# Mutating an antibody Fv against Clostridium FliT

A leucine ringed by charged side chains marks this largely helical site on the target, the flagellar protein FliT from Clostridium. Its surroundings are rich in aspartate and glutamate, with lysine and arginine among them. Every structure and binding outcome here is computed, not measured.

Target sequence: MDLKTYLEEFRDITLDTIDAFKKEEYELGDKLLDKRRKTIGRIEEIEYTIEEFRALDGEFQLRDLNKELEYTIEKERQKIRKELDEINLRRNTNNGYNTQNKSVIFSRKI

Starting Fv: VH: QVQLVQSGAEVKKPGASVKVSCKAFGYTDDVRNIHWVRQAPGQGLEWVGWINLFAGSTNYAQKFQGRVTMTRDTSISTAYMELSRLRSDDTAVYYCAREDYHKRAMDIWGQGTMVTVSS VL: DIQMTQSPSSVSASVGDRVTIACRASESVTNRLNWYQQRPGKAPQLLIYAASNLESGVPSRFSGSGSGTDFTLTINSLQPEDFATYYCQQGYSASRTFGGGTKLEIK

Computed backbone of the complex, before any changes:
Amino acid sequence: MDLKTYLEEFRDITLDTIDAFKKEEYELGDKLLDKRRKTIGRIEEIEYTIEEFRALDGEFQLRDLNKELEYTIEKERQKIRKELDEINLRRNTNNGYNTQNKSVIFSRKI
Amino acid sequence: QVQLVQSGAEVKKPGASVKVSCKAFGYTDDVRNIHWVRQAPGQGLEWVGWINLFAGSTNYAQKFQGRVTMTRDTSISTAYMELSRLRSDDTAVYYCAREDYHKRAMDIWGQGTMVTVSS
Amino acid sequence: DIQMTQSPSSVSASVGDRVTIACRASESVTNRLNWYQQRPGKAPQLLIYAASNLESGVPSRFSGSGSGTDFTLTINSLQPEDFATYYCQQGYSASRTFGGGTKLEIK
Repeated sequence: MDLKTYLEEFRDITLDTIDAFKKEEYELGDKLLDKRRKTIGRIEEIEYTIEEFRALDGEFQLRDLNKELEYTIEKERQKIRKELDEINLRRNTNNGYNTQNKSVIFSRKI
Repeated sequence: QVQLVQSGAEVKKPGASVKVSCKAFGYTDDVRNIHWVRQAPGQGLEWVGWINLFAGSTNYAQKFQGRVTMTRDTSISTAYMELSRLRSDDTAVYYCAREDYHKRAMDIWGQGTMVTVSS
Repeated sequence: DIQMTQSPSSVSASVGDRVTIACRASESVTNRLNWYQQRPGKAPQLLIYAASNLESGVPSRFSGSGSGTDFTLTINSLQPEDFATYYCQQGYSASRTFGGGTKLEIK
């Protein structure tokens, strides 16, 4: 199995992973990250020159895709965190209303 | 469904520069490479280069190295092509086109921008 | 840059005819060869990608074949709307290249 075949496979897996996370298919995205990691392992077992790798990286834009994947994962992580914060804000608003009322009552006793 | 809308026609003198814009509308999350392709009157298609709208990486045809600069603004999903030291044989319609990464083909094209270079 | 050579540069044919257009690359592009149709005054449109896959909405009378350096676009049962110029383009290397085009004229 040659380097080009594995790097093209890696490109396709990376694209699929990006697409899965963008579609909020997080379970599929995690499975594809595992598949991607295994493909990296196979590539690392192949002998190749730095020139061979650089030429194929240029053809498949692997660095561009990896940058996009990292950005996509972070964007989706922040989106999930924002949704959790909104849920906690709704609960804290209800609890904070009760706490605020207690604080006002306490302040008036003092 | 992505659409590409280009800036309007330009008339320039030899030695000047021109900058053409290409704005992507619709579902732009999948827009990566934007290609620039030109066509002189009565002539064939000539590839100028691409820019990755996300990463900003570029690749230019050897003929245009040193005269073309491609940039982008990710906040408005817009690619730009600037061609400097214009000469009369740069007169052409300049198209932008989106590449579908799975197809590795230009599947969506802008309407074209006529650039006329006249002395 | 990979050189792309199309032949013929023009062809005249009648409605109902079968037309073939050839494209040759100066080095192997694997199956990374695309075909575009350009009607007069219009932007190009993708017809075929990866040598033989029809783009969505393209009539089945269009077909592509070949790999490596030699590719063919075939139009079966030519229709009046097929009057256009056809371009091959390699998507293999980081730099892309178009063929010189083939103008199809309807008799």

Numbering runs sequentially along each chain and follows no antibody scheme. Each variant is built from and compared with the template, the best design so far.

## Heavy-chain phenylalanine 54 to arginine

What happens when a charge replaces this CDR-H2 ring?

Prediction: The variant ranks far lower. Heavy-chain Phe54 lies against target Lys67, Glu68 and Tyr71, and with arginine no reliable binding pose emerges. The ring probably suits the tyrosine and the hydrocarbon stems of its charged neighbours.

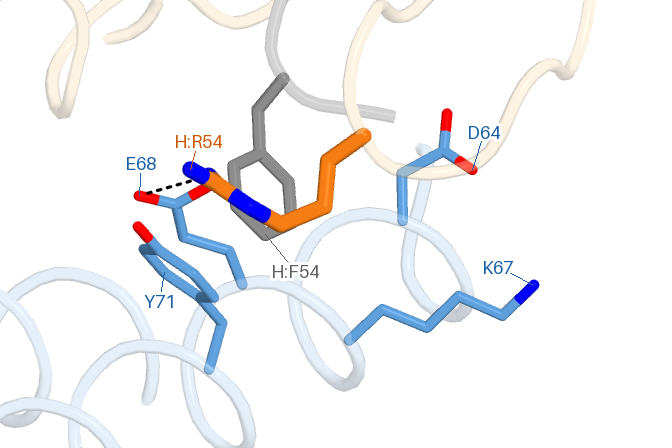
Heavy-chain phenylalanine 54 (gray) to arginine (orange), with target Lys67, Glu68 and Tyr71 (blue). The close-ups each come from a single predicted structure, whose polar contacts are dashed; the discussion ignores those that don't recur across predictions.

## Heavy-chain arginine 32 to isoleucine, light-chain tyrosine 92 to aspartate

How does a more negative Fv fare?

Prediction: The pair is expected to reduce affinity sharply. In the template, heavy-chain Arg32 in CDR-H1 forms salt bridges with target Asp19 and Glu68, while light-chain Tyr92 touches and hydrogen-bonds to target Lys4. The variant cannot be placed confidently, and either mutation could be responsible.

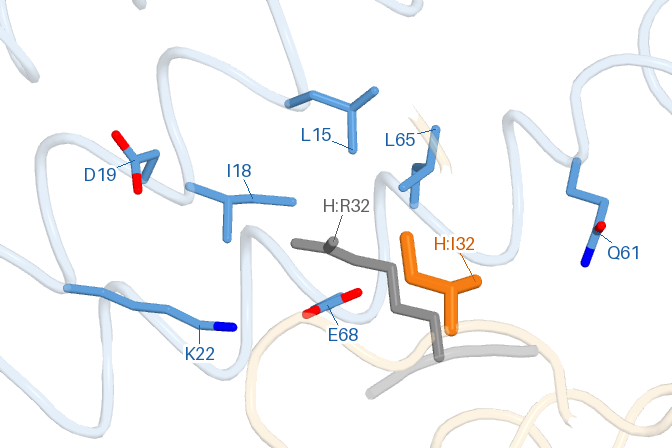
Heavy-chain arginine 32 to isoleucine, near target Asp19, Lys22 and Glu68.

## Heavy-chain serine 57 to asparagine and tyrosine 101 to tryptophan

What comes of enlarging both side chains?

Prediction: This variant ranks lower. Heavy-chain Asn57 keeps serine's hydrogen bond to target Asp64 and adds packing. Heavy-chain Trp101 retains the backbone hydrogen bond to target Arg11 and contact with Leu15 and Leu65, but only rests against target Gln61, where tyrosine makes a hydrogen bond. Losing that bond without a polar replacement may matter, although neither mutation is isolated.

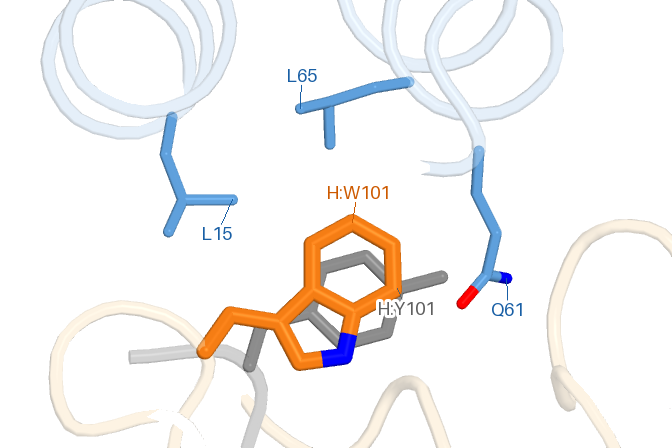
Heavy-chain tyrosine 101 to tryptophan, among target Leu15, Gln61 and Leu65.

## Heavy-chain arginine 32 to serine and alanine 55 to arginine

What if a positive charge moves from CDR-H1 to CDR-H2?

Prediction: The move is predicted to diminish binding greatly. It removes the arginine that pairs with target Asp19 and Glu68, and puts a long side chain where alanine meets target Asp64. With no dependable pose, lost charge pairing and crowding both remain possible causes.

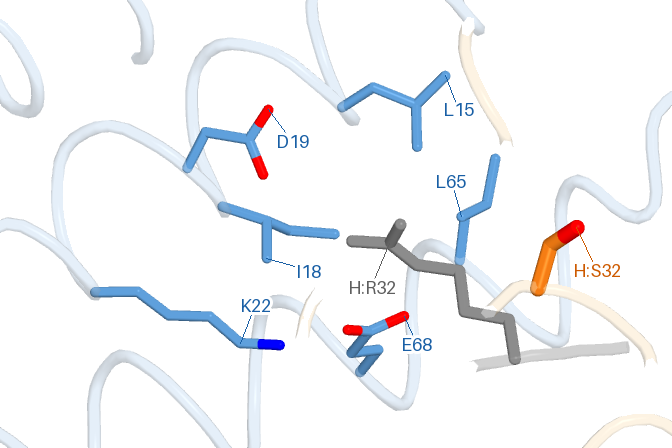
Heavy-chain arginine 32 to serine, overlaid on the template's pose near target Asp19 and Glu68.

## Heavy-chain alanine 55 to lysine

How does a positive charge here fare alone?

Prediction: Lysine ranks far lower. Alanine's methyl group sits against target Asp64, so a salt bridge might seem within reach, yet the complex becomes uncertain. The position may have room only for a small residue.

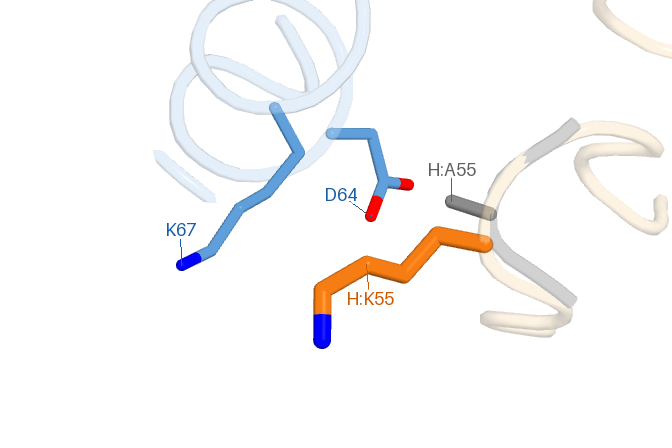
Heavy-chain alanine 55 to lysine, beside target Asp64 and Lys67.

## Heavy-chain serine 57 to tyrosine

Does it matter which side chain carries the hydroxyl?

Prediction: Tyrosine is expected to reduce affinity greatly. Serine hydrogen-bonds to target Asp64, whereas the variant has no trustworthy pose. Tyrosine holds its hydroxyl much farther out, and its ring may be too bulky here.

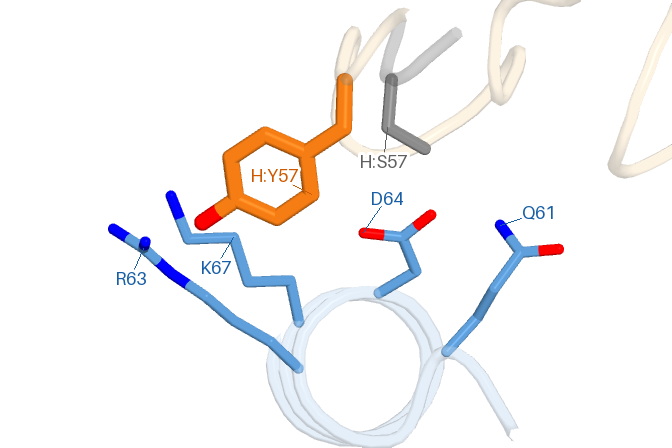
Heavy-chain serine 57 to tyrosine, near target Gln61, Arg63 and Asp64.

## Heavy-chain arginine 32 to serine and arginine 104 to serine

What follows from trimming two arginines?

Prediction: The variant ranks far lower. Both face a like charge, heavy-chain Arg32 near target Lys22 and heavy-chain Arg104 near target Arg11. However, the first also supplies two salt bridges, and the second hydrogen-bonds to the backbone of target Glu59. No convincing complex results, suggesting that the combined losses outweigh any relief from repulsion.

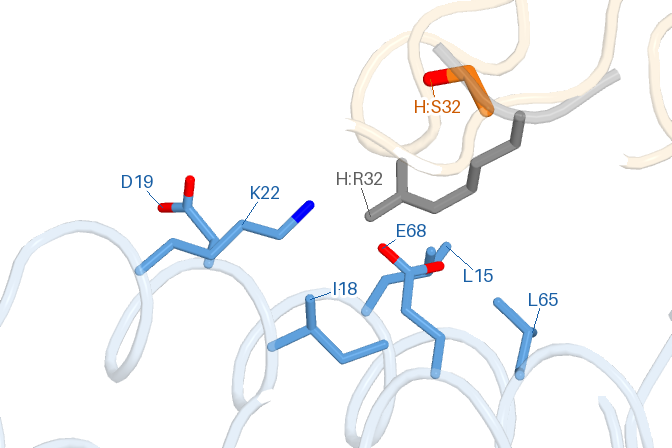
Heavy-chain arginine 32 to serine, with target Asp19, Lys22 and Glu68.

## Heavy-chain arginine 32 to lysine, light-chain arginine 32 to glycine

What if one position keeps its charge and the other loses it?

Prediction: Together these are predicted to diminish binding severely. Lysine offers target Asp19 and Glu68 less reach and fewer hydrogen bonds than arginine, while glycine cannot keep the light-chain salt bridge to target Glu8. The pose is unresolved, and the pairing leaves open whether lysine alone would serve.

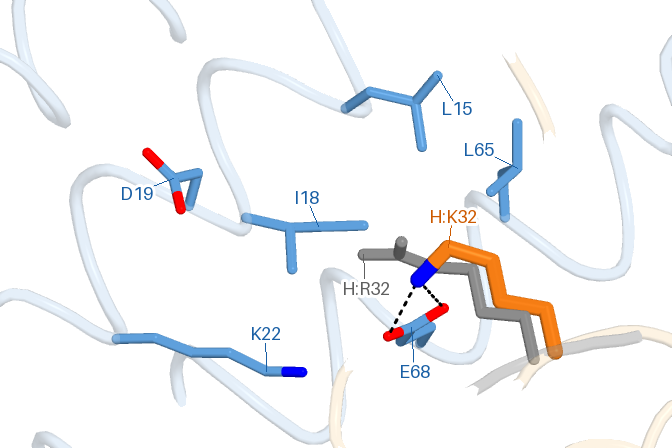
Heavy-chain arginine 32 to lysine, near target Asp19 and Glu68.

## Heavy-chain asparagine 52 to serine and tyrosine 101 to arginine

How do a shorter polar residue and a new charge combine?

Prediction: The variant ranks about level, and the template stays. Serine only grazes target Gln61 and Asp64, whereas asparagine rests against Asp64. Heavy-chain Arg101 trades contacts with target Gln61 and Leu65 for a salt bridge to Glu68. Elsewhere, heavy-chain His102 gains a hydrogen bond to target Asp19, and heavy-chain Arg104 leaves target Glu59 to pair with Glu8. Gains and losses appear to cancel.

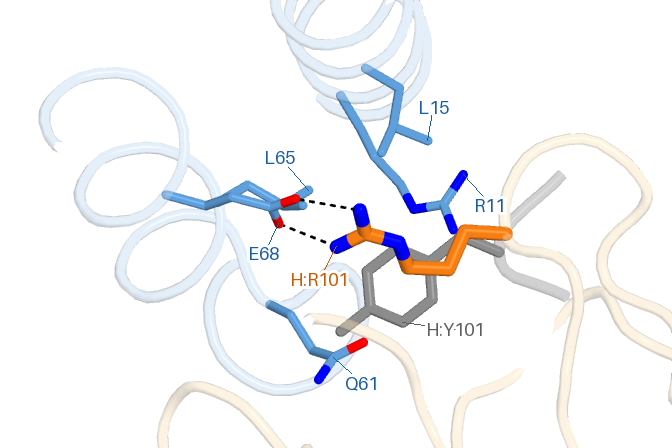
Heavy-chain tyrosine 101 to arginine, among target Leu15, Gln61 and Glu68.

## Heavy-chain arginine 32 to isoleucine and tyrosine 101 to phenylalanine

What does a more hydrophobic pair do?

Prediction: It is expected to reduce affinity steeply. Isoleucine cannot form arginine's salt bridges, and phenylalanine lacks a hydroxyl to offer target Gln61. The Fv finds no clear placement, so the nearby target leucines apparently do not compensate for the lost polar contacts.

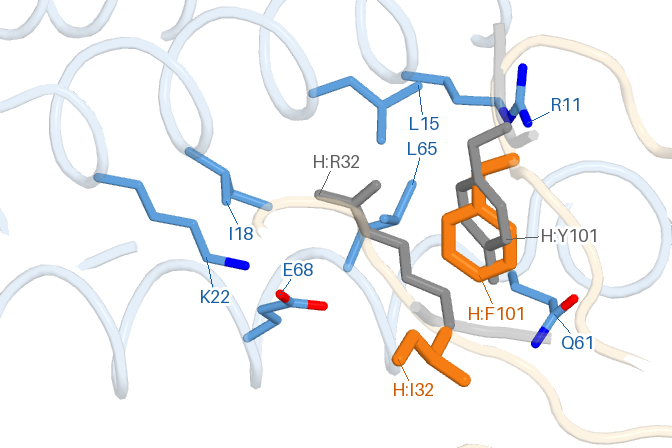
Heavy-chain arginine 32 to isoleucine and tyrosine 101 to phenylalanine, around target Leu15, Gln61 and Glu68.

## Heavy-chain tryptophan 50 to aspartate, light-chain tyrosine 92 to arginine

What happens when two aromatics become charged?

Prediction: This design ranks far lower. The template's tryptophan lies against target Gln61, and its tyrosine engages target Lys4. Lost packing or repulsion between arginine and that lysine could contribute, but the modelled complex is too uncertain to tell.

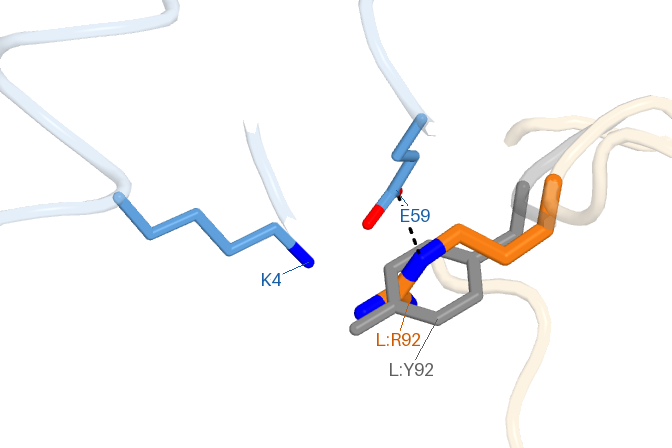
Light-chain tyrosine 92 to arginine, near target Lys4 and Glu59.

## Light-chain serine 93 to glycine

What does removing a small CDR-L3 side chain do?

Prediction: Glycine is predicted to boost binding greatly, and this variant becomes the template. Either residue only brushes target Glu59, so local contacts do not explain the result.

The differences lie elsewhere. Heavy-chain Asp30 gains a salt bridge to target Lys22, heavy-chain His102 hydrogen-bonds to target Asp19, and heavy-chain Arg104 exchanges the backbone of target Glu59 for a salt bridge with Glu8. Glycine's backbone freedom may let the Fv settle differently.

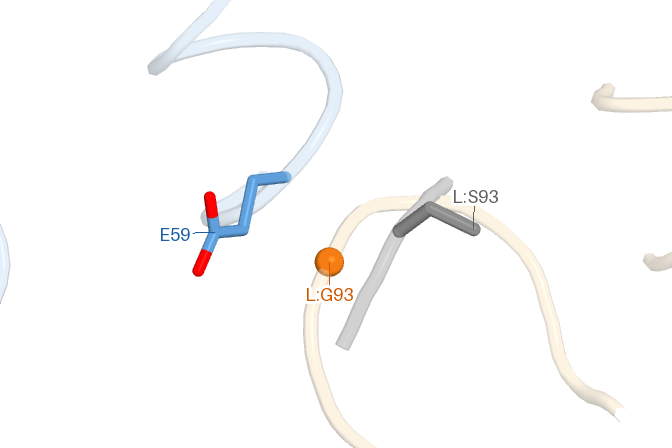
Light-chain serine 93 to glycine, beside target Glu59.

## Heavy-chain histidine 102 to arginine and arginine 104 to tyrosine

What if CDR-H3 carries its arginine two positions earlier?

Prediction: The pair is expected to enhance affinity, and both mutations join the template. Heavy-chain Arg102 keeps histidine's contact with target Leu15 and replaces a hydrogen bond to Asp19 with salt bridges to Asp16 and Asp19. Heavy-chain Tyr104 gives up the salt bridge to target Glu8, but hydrogen-bonds to Glu8 and Arg11 and lies against the latter.

Heavy-chain Tyr101 also gains packing with target Arg11, and light-chain Arg32 pairs with target Glu59. Positive charge seems better placed beside two aspartates than beside an arginine, though neither mutation can take sole credit.

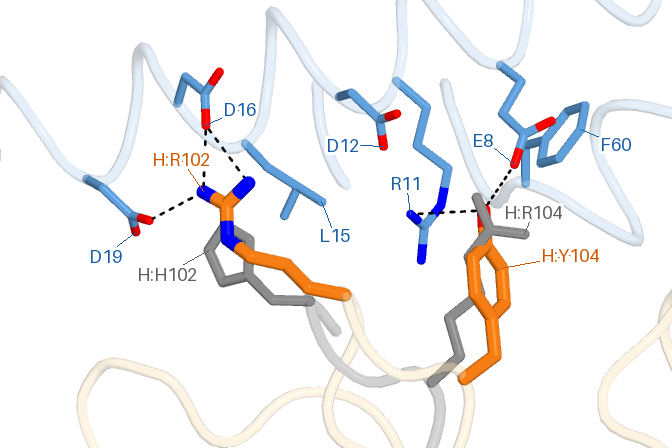
Heavy-chain histidine 102 to arginine and arginine 104 to tyrosine, along target Glu8, Arg11, Asp16 and Asp19.

## Heavy-chain phenylalanine 54 to glutamine, light-chain glycine 93 to asparagine

How do two amide side chains fare?

Prediction: The variant ranks far lower. Glutamine makes no lasting contact where the ring covers target Lys67, Glu68 and Tyr71. Light-chain Asn93 and Ala94 settle against target Glu59, but heavy-chain Tyr101 loses its backbone bond to target Arg11, and heavy-chain Tyr104 switches a hydrogen bond from target Glu8 to Asp12. Losing the ring, the glycine or both may be responsible.

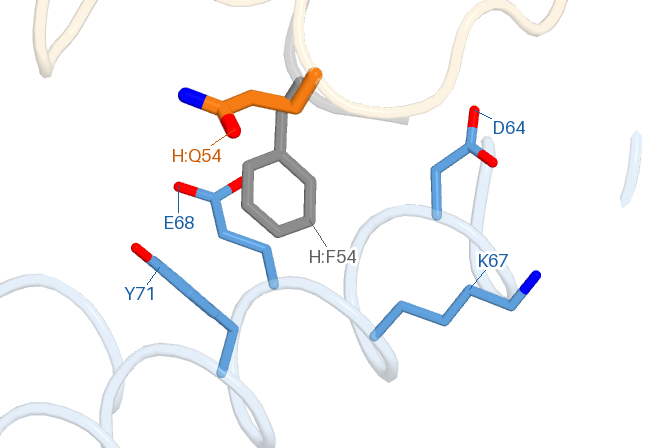
Heavy-chain phenylalanine 54 to glutamine, near target Lys67, Glu68 and Tyr71.

## Heavy-chain tyrosine 101 to arginine

What does this mutation do by itself?

Prediction: Expected affinity is essentially unchanged, so tyrosine stays. Arginine preserves the backbone bond to target Arg11 and the contact with Leu15. It loses packing against target Arg11 and Leu65 and the hydrogen bond to Gln61, while heavy-chain Asn52 loses its packing against target Asp64. A new salt bridge to target Glu68 plausibly offsets these losses.

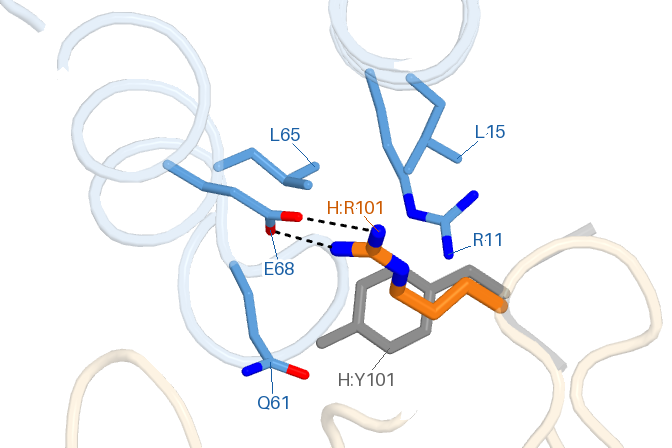
Heavy-chain tyrosine 101 to arginine, with target Arg11, Leu15 and Glu68.

## Heavy-chain arginine 32 to glutamate

What does reversing this charge do?

Prediction: Reversal is predicted to diminish binding greatly. In this template, arginine pairs with target Glu68 despite the nearby Lys22. Glutamate holds no stable contact, and heavy-chain Tyr101 loses its hydrogen bond to target Gln61. The target's acids probably dominate this spot, consistent with the far lower rank of every variant that replaces this arginine.

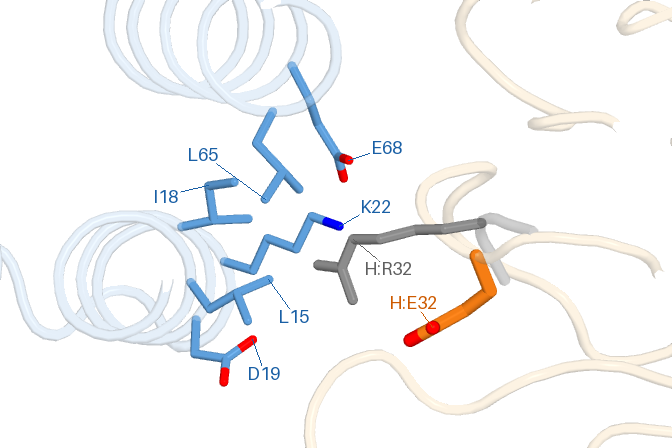
Heavy-chain arginine 32 to glutamate, near target Asp19, Lys22 and Glu68.

## The resulting design

The best design combines light-chain serine 93 to glycine with heavy-chain histidine 102 to arginine and arginine 104 to tyrosine. It ranks far higher than the start, and its interface is predicted with confidence.

Final Fv: VH: QVQLVQSGAEVKKPGASVKVSCKAFGYTDDVRNIHWVRQAPGQGLEWVGWINLFAGSTNYAQKFQGRVTMTRDTSISTAYMELSRLRSDDTAVYYCAREDYRKYAMDIWGQGTMVTVSS VL: DIQMTQSPSSVSASVGDRVTIACRASESVTNRLNWYQQRPGKAPQLLIYAASNLESGVPSRFSGSGSGTDFTLTINSLQPEDFATYYCQQGYGASRTFGGGTKLEIK

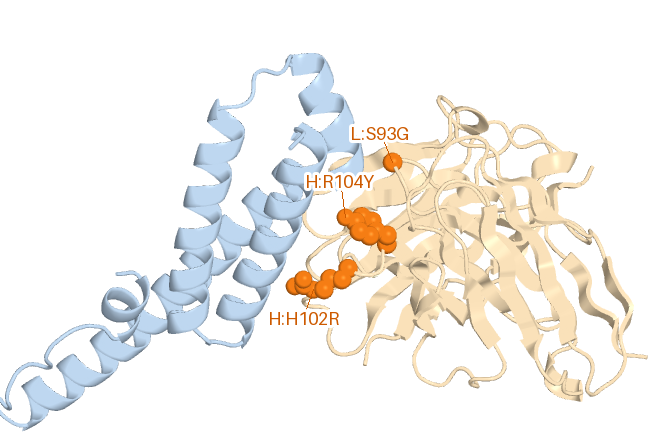
The whole final complex, with FliT pale blue, the Fv pale orange and the mutated side chains as orange spheres.

## What FliT wants from a binder

The predictions favor arginines facing the target's acids: heavy-chain Arg32 at Glu68, heavy-chain Arg102 at Asp16 and Asp19, and light-chain Arg32 at Glu8 and Glu59. They also favor aromatics against long side chains, most clearly heavy-chain Phe54 over target Lys67, Glu68 and Tyr71. Heavy-chain Trp50, heavy-chain Tyr104 and light-chain Tyr92 similarly meet target Gln61, Arg11 and Lys4, respectively. Of all these binder positions, only heavy-chain 32 and 54 are tested singly.

Small residues are preferred at heavy-chain 55 and 57, beside target Asp64, and glycine at light-chain 93. Heavy-chain 101 accepts tyrosine or arginine, each covering target Leu15 while making a polar side-chain contact.

The predictions argue against replacing heavy-chain Arg32 or Phe54, putting bulky residues beside target Asp64, or choosing a charge from a single neighbour without weighing the others and the space available.